# Fitting a minibinder to a MerR family regulator

The binder covers a largely helical surface of its target, a MerR family transcriptional regulator, where aromatic and aliphatic side chains lie among charged and polar ones. Every structure and binding verdict here comes from computation, not experiment.

Target sequence: MRPHDVRMGEGKYRVRELARMAKVTVRTLHHYDEIGLLRPAARSRAGYRLYGDDEVARLQQIQIHRALGMPLEAIRAALDDPRFDRLEALRAQRRQLEARLRDHERMIAAIDRTIASVEGGTTMTASELFDGFDPTAHEAEAEQRWGDTEAWAESRRRTQGYGAPEWKALKEEADAIYQRLGAHLAAGAAPTDAKVQDDVRAHREHIDRWFYPCSAAMHRTLADLYDGDARFGANIDRYGDGLAAFLAAAIRAAQA

Starting binder, a two-helix design of 63 residues: NDDDKKKKKEKRFASFYLKTMMFLNESSDVLDSDDDDSEEVKKLVKRLNKFINFLFKLLSKIY

Computed backbone of the complex, before any changes:
Amino acid sequence: MRPHDVRMGEGKYRVRELARMAKVTVRTLHHYDEIGLLRPAARSRAGYRLYGDDEVARLQQIQIHRALGMPLEAIRAALDDPRFDRLEALRAQRRQLEARLRDHERMIAAIDRTIASVEGGTTMTASELFDGFDPTAHEAEAEQRWGDTEAWAESRRRTQGYGAPEWKALKEEADAIYQRLGAHLAAGAAPTDAKVQDDVRAHREHIDRWFYPCSAAMHRTLADLYDGDARFGANIDRYGDGLAAFLAAAIRAAQA
Amino acid sequence: NDDDKKKKKEKRFASFYLKTMMFLNESSDVLDSDDDDSEEVKKLVKRLNKFINFLFKLLSKIY
């Protein structure tokens, strides 16, 4: 028995304390435990989860990877890889965050130039409009240029009216569609199979119902984005390895 | 050429859906929970609305 327990290394924090320090919910920490992403170091005699310093460090890594856009399953795989090097990961994450900071600074500058042009009546050249934006680096964030389309106005009207019930219903419907598509992929179905094509149609109709008129052309554009941007693809692959590529192929097959 | 410009505009417009879904999926533990803590869900919806409004402000200010 240690005469003085000043340096207890294991089980420092209960879930509520850790959640408060890390600015996450208790539900988040329970979920991370359930999926094996962040397990407690120990449990108390009453069964409460106890987290130590190693778990705090791992939680920081989870938060940084999430801020950089990684889905939870990919984060777990990366952190559990025996080749994982925390120092190299932190250095890479720092570089990625610096690049994002520079991109946001360029976007703010472009907004400021646009504001000045609108307020002062000055004419901007096409080159000036694009200065500070990389059309391939932040395709999901390069949302300028659609100002007066009916689809744009409709998207605004719909999404501005949504509250928690709408966002929950929308998310549940999307999850069900992607889960069925993931099941088809796991069963070895071809992109052209009738059951797959039923769910491709449900996918298009879901977007058309909740977001904007989703024509066949627009649906194909989404397929191109799944193939062309790893961040969007990784987000879909949470429902099954390779699902983004499978869905992109299925969308294109629906239009052949 | 004009076809390439139209394709880029369509990709930017289509990406609005994808960015929204990324946001929702990252917040799925809050949004999908049976937890009655409506404050967490209310904070999430406020953050989502701010994100959506930022996208619309960018597009409307250019025009």
């Amino acid at each position: 028995m240690r005469p003085h327990d000043v340096r207890m290394g294991e089980g420092k924090y209960r879930v509520r304390e850790l959640a408060r320090m890390a600015k996450v919910t208790v539900r988040t920490l329970h979920h991370y435990d359930e999926i094996g992403l962040l397990r407690p170091a120990a449990r108390s005699r009453a069964g409460y989860r106890l987290y130590g310093d190693d778990e705090v460090a791992r939680l920081q890594q989870i938060q940084i990877h999430r801020a950089l856009g990684m889905p939870l399953e990919a984060i777990r795989a990366a952190l559990d890889d025996p080749r994982f090097d925390r120092l190299e990961a932190l250095r890479a994450q720092r570089r990625q965050l610096e690049a994002r900071l520079r991109d946001h600074e360029r976007m703010i500058a472009a907004i400021d130039r646009t504001i000045a042009s609108v307020e002062g009546g000055t004419t901007m050249t096409a080159s000036e409009l694009f200065d500070g934006f990389d059309p391939t680096a932040h395709e999901a964030e390069a949302e300028q240029r659609w100002g007066d389309t009916e689809a744009w106005a409709e998207s605004r009207r719909r999404t501005q009216g949504y509250g928690a019930p709408e966002w929950k219903a929308l998310k549940e419907e999307a999850d069900a569609i992607y889960q069925r598509l993931g099941a088809h992929l796991a069963a070895g179905a071809a992109p052209t199979d009738a059951k797959v094509q039923d769910d491709v149609r449900a996918h298009r109709e879901h977007i058309d119902r909740w977001f904007y008129p989703c024509s066949a052309a627009m649906h194909r554009t989404l397929a191109d984005l799944y193939d062309g941007d790893a961040r969007f693809g990784a987000n879909i692959d949470r429902y099954g390895d390779g699902l983004a590529a499978f869905l992109a192929a299925a969308i294109r097959a629906a239009q052949a | 050429n004009d076809d390439d410009k139209k394709k880029k505009k369509e990709k930017r417009f289509a990406s609005f859906y994808l960015k929204t879904m990324m946001f929702l999926n990252e917040s799925s533990d809050v949004l999908d929970s049976d937890d009655d803590d409506s404050e967490e869900v209310k904070k999430l919806v406020k953050r989502l609305n701010k994100f959506i409004n930022f996208l619309f402000k960018l597009l409307s200010k250019i025009y």

Changes always refer to binder residues. Each mutant is compared with the parent sequence, the best design up to that point.

## 1. K9E/L24A/E26D

What is the call on K9E/L24A/E26D: keep, cut or indifferent? Cut; predicted binding worsens greatly, and the mutant cannot be placed reliably. In the parent's first helix, K9 and E26 only graze the target, while L24 rests against target W167 and K171. Alanine probably gives up that cover, though the changes are not tested separately.

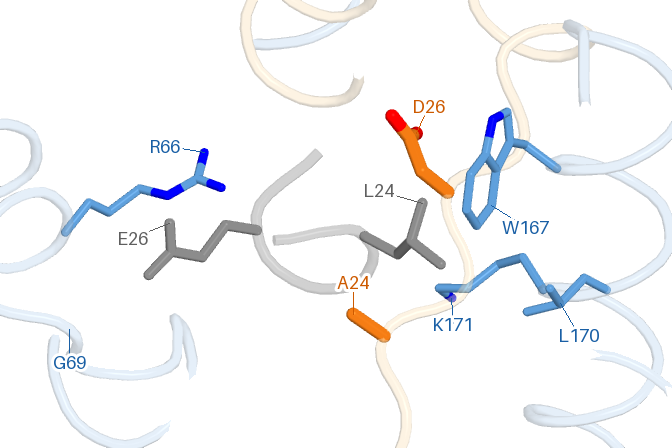
L24A and E26D overlaid on the parent's pose near target W167, L170 and K171, with old side chains gray, new ones orange and target residues blue. In every panel, a dashed line is a polar contact in that particular model; only those that persist from model to model count as bonds in the text.

## 2. Y17R/L24Y/V45P

Does Y17R/L24Y/V45P bind more tightly than the parent sequence? No, it is predicted to bind far less tightly, with no dependable pose. Binder Y17 hydrogen-bonds to target Y178 amid I207, F211, Y212 and L222, an unpromising setting for arginine's charge. Proline may distort the second helix where V45 meets target W167, and tyrosine adds bulk at 24. Any of these could be responsible.

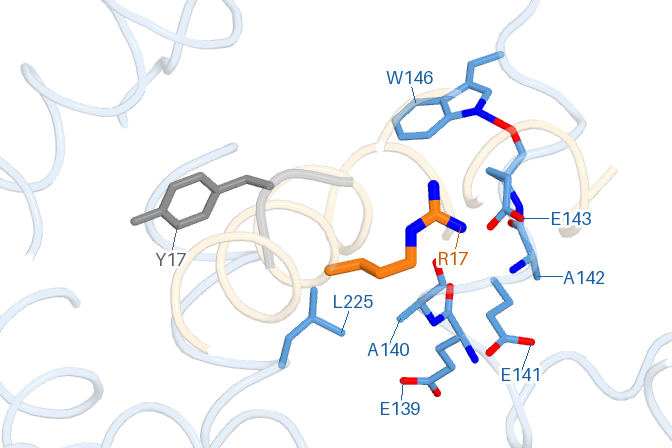
Y17R overlaid on the parent's pose, with target E139, E143, W146 and L225.

## 3. E10M/K19Y/L24M/N49Q

Does E10M/K19Y/L24M/N49Q undermine what the parent does well? No, the prediction is that it builds on it, and this becomes the parent sequence.

M10 settles against target A217, M218 and T221, a mostly nonpolar patch that glutamate hardly reaches. Y19 keeps lysine's contact with target F232 and adds a hydrogen bond to R231. Flexible M24 extends leucine's contacts to target L170, and the longer Q49 hydrogen-bonds to the target backbone at T159 and Y162. The pose shifts and binder L31 loses contacts, so the credit belongs to the set.

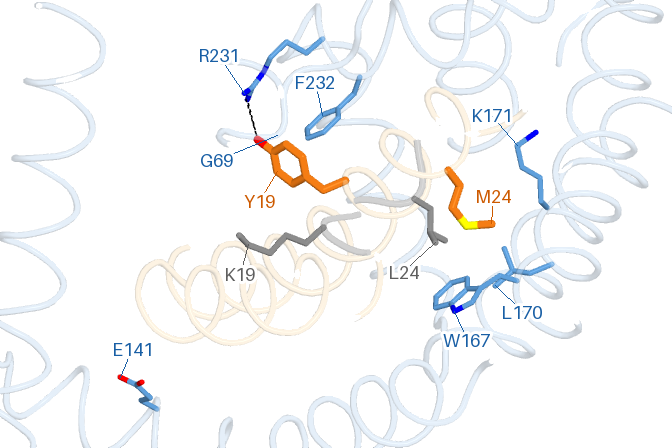
L24M and K19Y with target W167, L170, K171, R231 and F232.

## 4. R12K/F13Q/V41N/L48M

Has R12K/F13Q/V41N/L48M improved binding? No, modelled binding has declined. K12 and M48 still touch target W152 and W167, respectively, but N41 loses valine's contact with target K168. Q13 gains hydrogen bonds to target S155 and the A151 backbone, yet puts a polar amide among W152, Y212 and M218. The new bonds may not repay the loss of a hydrophobic side chain.

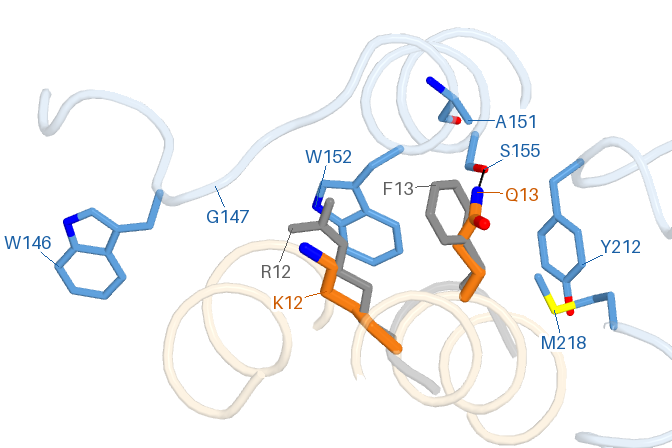
F13Q and R12K near target A151, W152, S155, Y212 and M218, with the old binder overlaid on the new pose.

## 5. N25E/E26Q/N53E

Would ordering N25E/E26Q/N53E give a better binder? No, an expected equivalent, so the parent stays. E25 forms a salt bridge with target R238, but drops the hydrogen bond to N235 and approaches negatively charged D175. E53 trades a hydrogen bond to target Q160 for a salt bridge with R156, while Q26 remains peripheral. Gains and losses plausibly cancel.

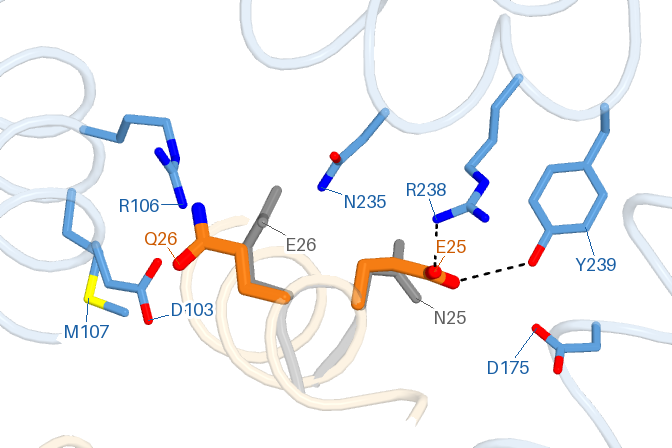
N25E and E26Q near target R106, D175, N235, R238 and Y239, with the old binder overlaid on the new pose.

## 6. K5V/F13V/L18W/F56L

Does K5V/F13V/L18W/F56L enhance binding? No, it reduces predicted binding. The short V13 no longer reaches target W152. W18 extends to target Y178 and I236, but may crowd a pocket that leucine already occupies. L56 keeps phenylalanine's partners, and position 5 stays away from the target. Binder N25 also loses its hydrogen bond to target Y239.

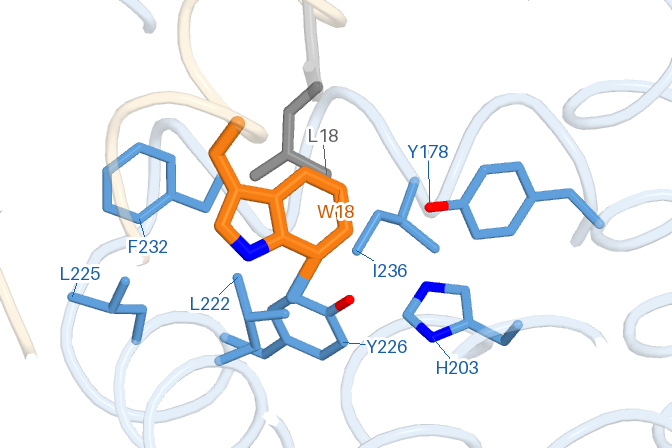
L18W among target Y178, L222, L225, Y226, F232 and I236.

## 7. L59I

Keep, cut or indifferent on L59I? Cut; computed binding worsens. Both side chains touch target W152 from the second helix, but the pose shifts and binder F13 loses side-chain contact with target A151 and Y212. Since this is the only change, shape evidently matters: isoleucine branches closer to the backbone and may seat the helix differently.

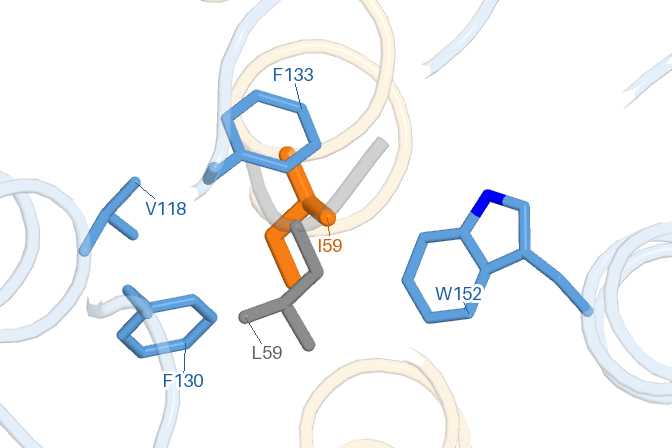
L59I with target F130, F133 and W152, with the old binder overlaid on the new pose.

## 8. Y19F/D32E/F56Y/L58I

Is Y19F/D32E/F56Y/L58I a tighter binder than the parent? No, it is modelled as about equally tight and is not adopted. F19 retains target F232 but loses the hydrogen bond to R231, suggesting that this bond is dispensable. Y56 keeps target W152 and R156, E32 remains near the like-charged D175, and I58 makes no lasting contact. Binder S28 gains a hydrogen bond to target K171, which may offset the loss.

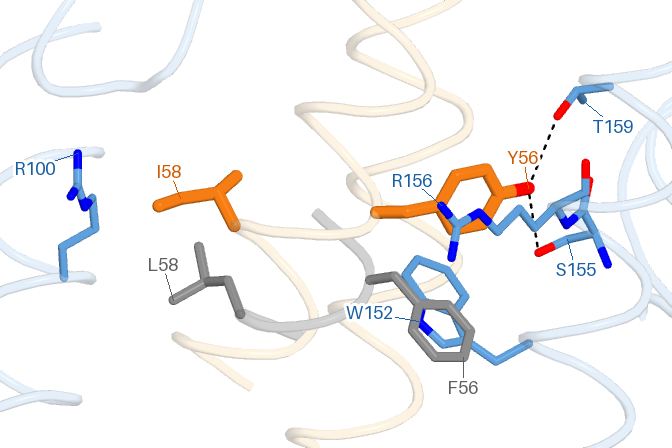
F56Y and L58I with target W152, S155, R156 and T159.

## 9. S15K

Does S15K weaken the parent's hold on the target? No, it is predicted to strengthen it, and becomes the parent sequence. Serine only brushes target L225, whereas lysine lies against L225 and F232. No salt bridge appears, so the benefit probably comes from lysine's long hydrocarbon stem. As the pose shifts, binder S28 gains a hydrogen bond to target K171 and binder Q49 loses its bond to target T159.

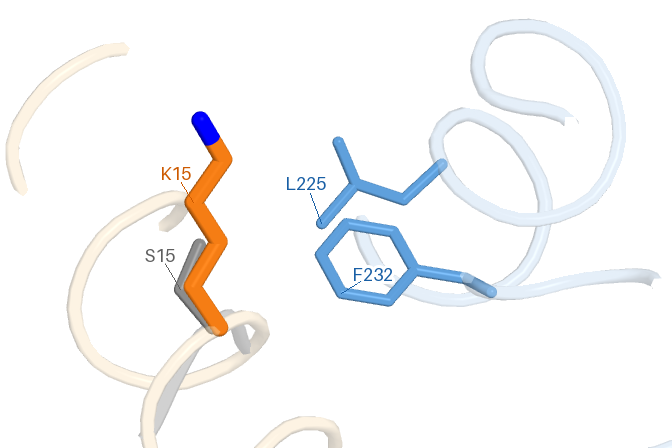
S15K beside target L225 and F232, with the old binder overlaid on the new pose.

## 10. D36F

Has binding improved with D36F? No, computed binding is on a par, and the parent stays. In the binder's loop, phenylalanine gives up aspartate's salt bridge to target K168 but still leans on that lysine. The pose adjusts, adding a backbone hydrogen bond from binder L31 to K168 and contact between binder I52 and target T159. These may compensate.

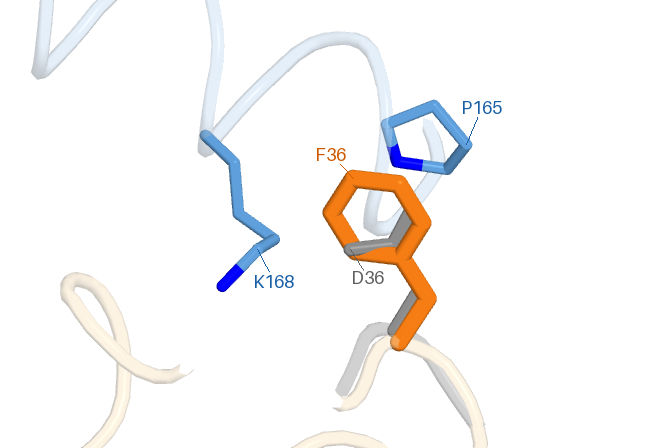
D36F near target P165 and K168, with the old binder overlaid on the new pose.

## 11. K9E/K11L/F13L

Would K9E/K11L/F13L be a better binder to order? Yes, a better one by prediction, and it becomes the parent sequence. E9 hydrogen-bonds to target T149, where lysine only skims D148. L11 gives target L225 a firmer, nonpolar partner. L13 preserves phenylalanine's contacts, including W152; taken with the glutamine and valine mutants, this suggests that hydrophobicity and reach matter more than a ring. The pose shifts, and no single change can be credited. K9E also appears in mutant 1, so it is not harmful in every setting.

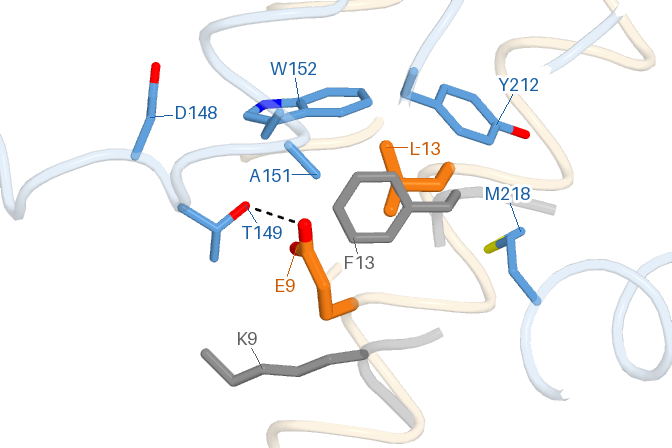
F13L and K9E with target D148, T149, A151, W152, Y212 and M218.

## 12. M10L/L18R/L31G/K50L

Does M10L/L18R/L31G/K50L enhance binding? No, it sharply reduces predicted binding and leaves the pose uncertain. The likeliest cause is L18R, which would bury a charge among target L222, L225, Y226 and F232. However, glycine at 31 may loosen the first helix, and the other changes alter side chains touching target M218 and F130.

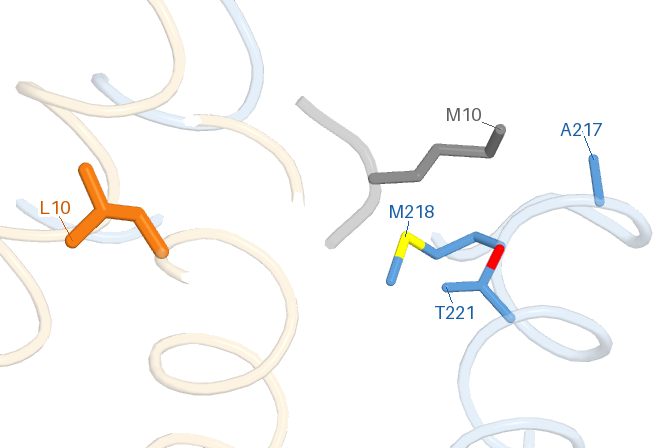
M10L overlaid on the parent's pose beside target A217, M218 and T221.

## 13. D32A/D36F/K61I

What is the call on D32A/D36F/K61I? Indifferent; modelled binding is flat, so the parent stays. A32 removes a like-charge pairing with target D175, and F36 again gives up the K168 salt bridge. Unlike lysine, I61 engages the target, at M107, H138, A142 and R145. The contacts do not explain why these apparent gains bring no advantage.

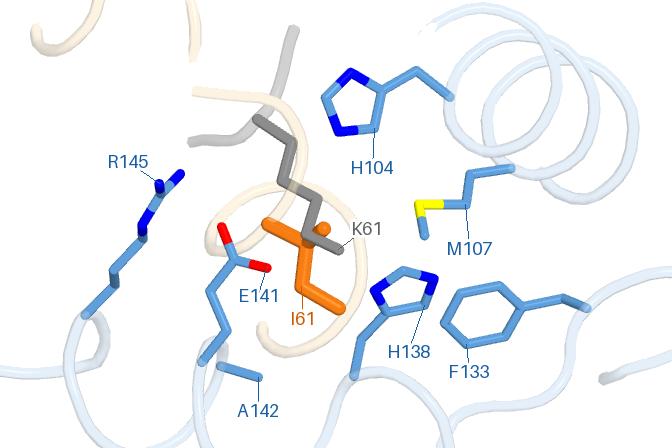
K61I with target M107, H138, A142 and R145.

## 14. R12K/R47K/K50N

Does R12K/R47K/K50N bind more tightly than the parent? No, about as tightly by prediction, and it is not carried forward. K12 touches target W152 as arginine does, and position 47 stays clear of the target. N50 loses lysine's contact with target F130, apparently at little cost. Tolerance of R12K here points toward the other changes in mutant 4.

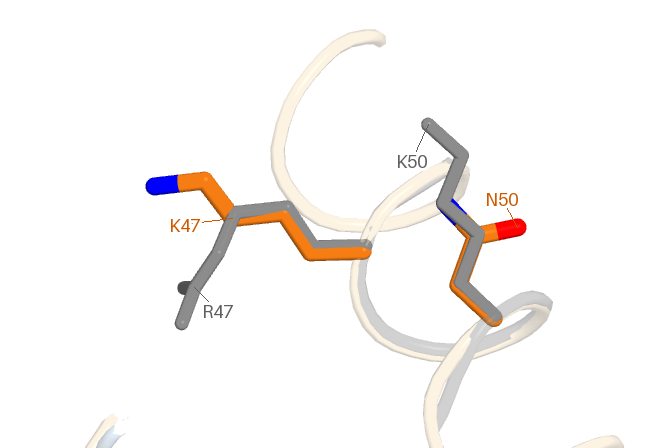
K50N and R47K, with the old binder overlaid on the new pose and no target residue close enough to draw.

## 15. Y19L/S28Y/D36E/I52V

Does Y19L/S28Y/D36E/I52V undermine the parent's fit? Yes, it is predicted to weaken binding. L19 keeps target F232 but loses L129 and R231. Y28 touches target K171 without serine's hydrogen bond, E36 loses the K168 salt bridge, and the smaller V52 no longer reaches target T159. Losing the R231 bond or the K168 bridge is tolerated in other mutants, so the cost may lie in accumulated losses, including binder K15's contact with F232 as the pose shifts.

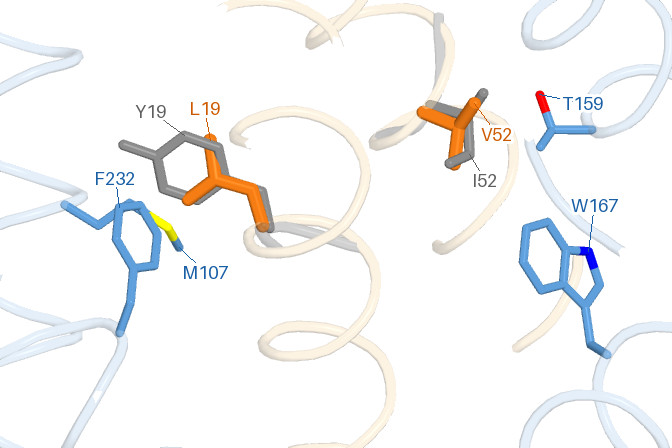
Y19L and I52V near target T159, W167 and F232, with the old binder overlaid on the new pose.

## What the predictions favor

The best design is mutant 11, carrying K9E/E10M/K11L/F13L/S15K/K19Y/L24M/N49Q. Its predicted binding is far better than the starting binder's, and its interface is modelled with confidence.

Final sequence: NDDDKKKKEMLRLAKFYLYTMMFMNESSDVLDSDDDDSEEVKKLVKRLQKFINFLFKLLSKIY

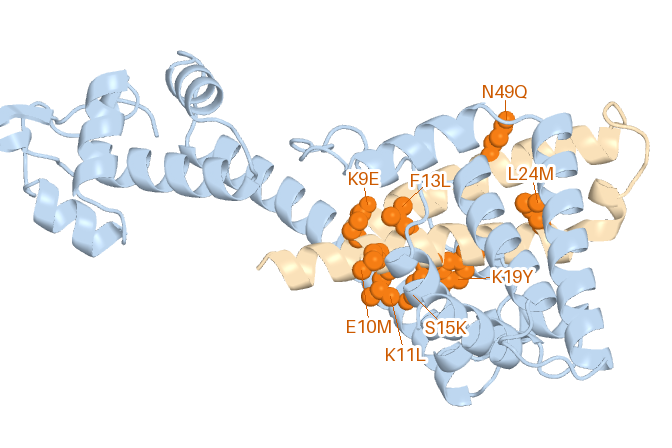
The final complex, with the target pale blue, the binder pale orange and side chains that differ from the start as orange spheres.

The predictions favor a hydrophobic face on the first helix. Binder Y17 and L18 occupy the target's aromatic-rich patch around Y212, L222 and F232, with Y17 also bonding to Y178. Position 13 suits leucine or phenylalanine beside target W152, position 19 an aromatic ring against F232, and position 24 methionine or leucine against W167. At the margins, binder M10, L11 and K15 supply hydrocarbon to the target surface from M218 to F232. On the second helix, F56 and L59 cover target W152.

The predictions argue against isoleucine at 59 and, less certainly because the changes come in groups, against charge at 17 or 18, short or polar side chains at 13, and helix-breaking residues. New salt bridges at 25 and 53 bring no net predicted gain. Close-fitting nonpolar side chains, supported by hydrogen bonds at the edges, appear to suit this target best.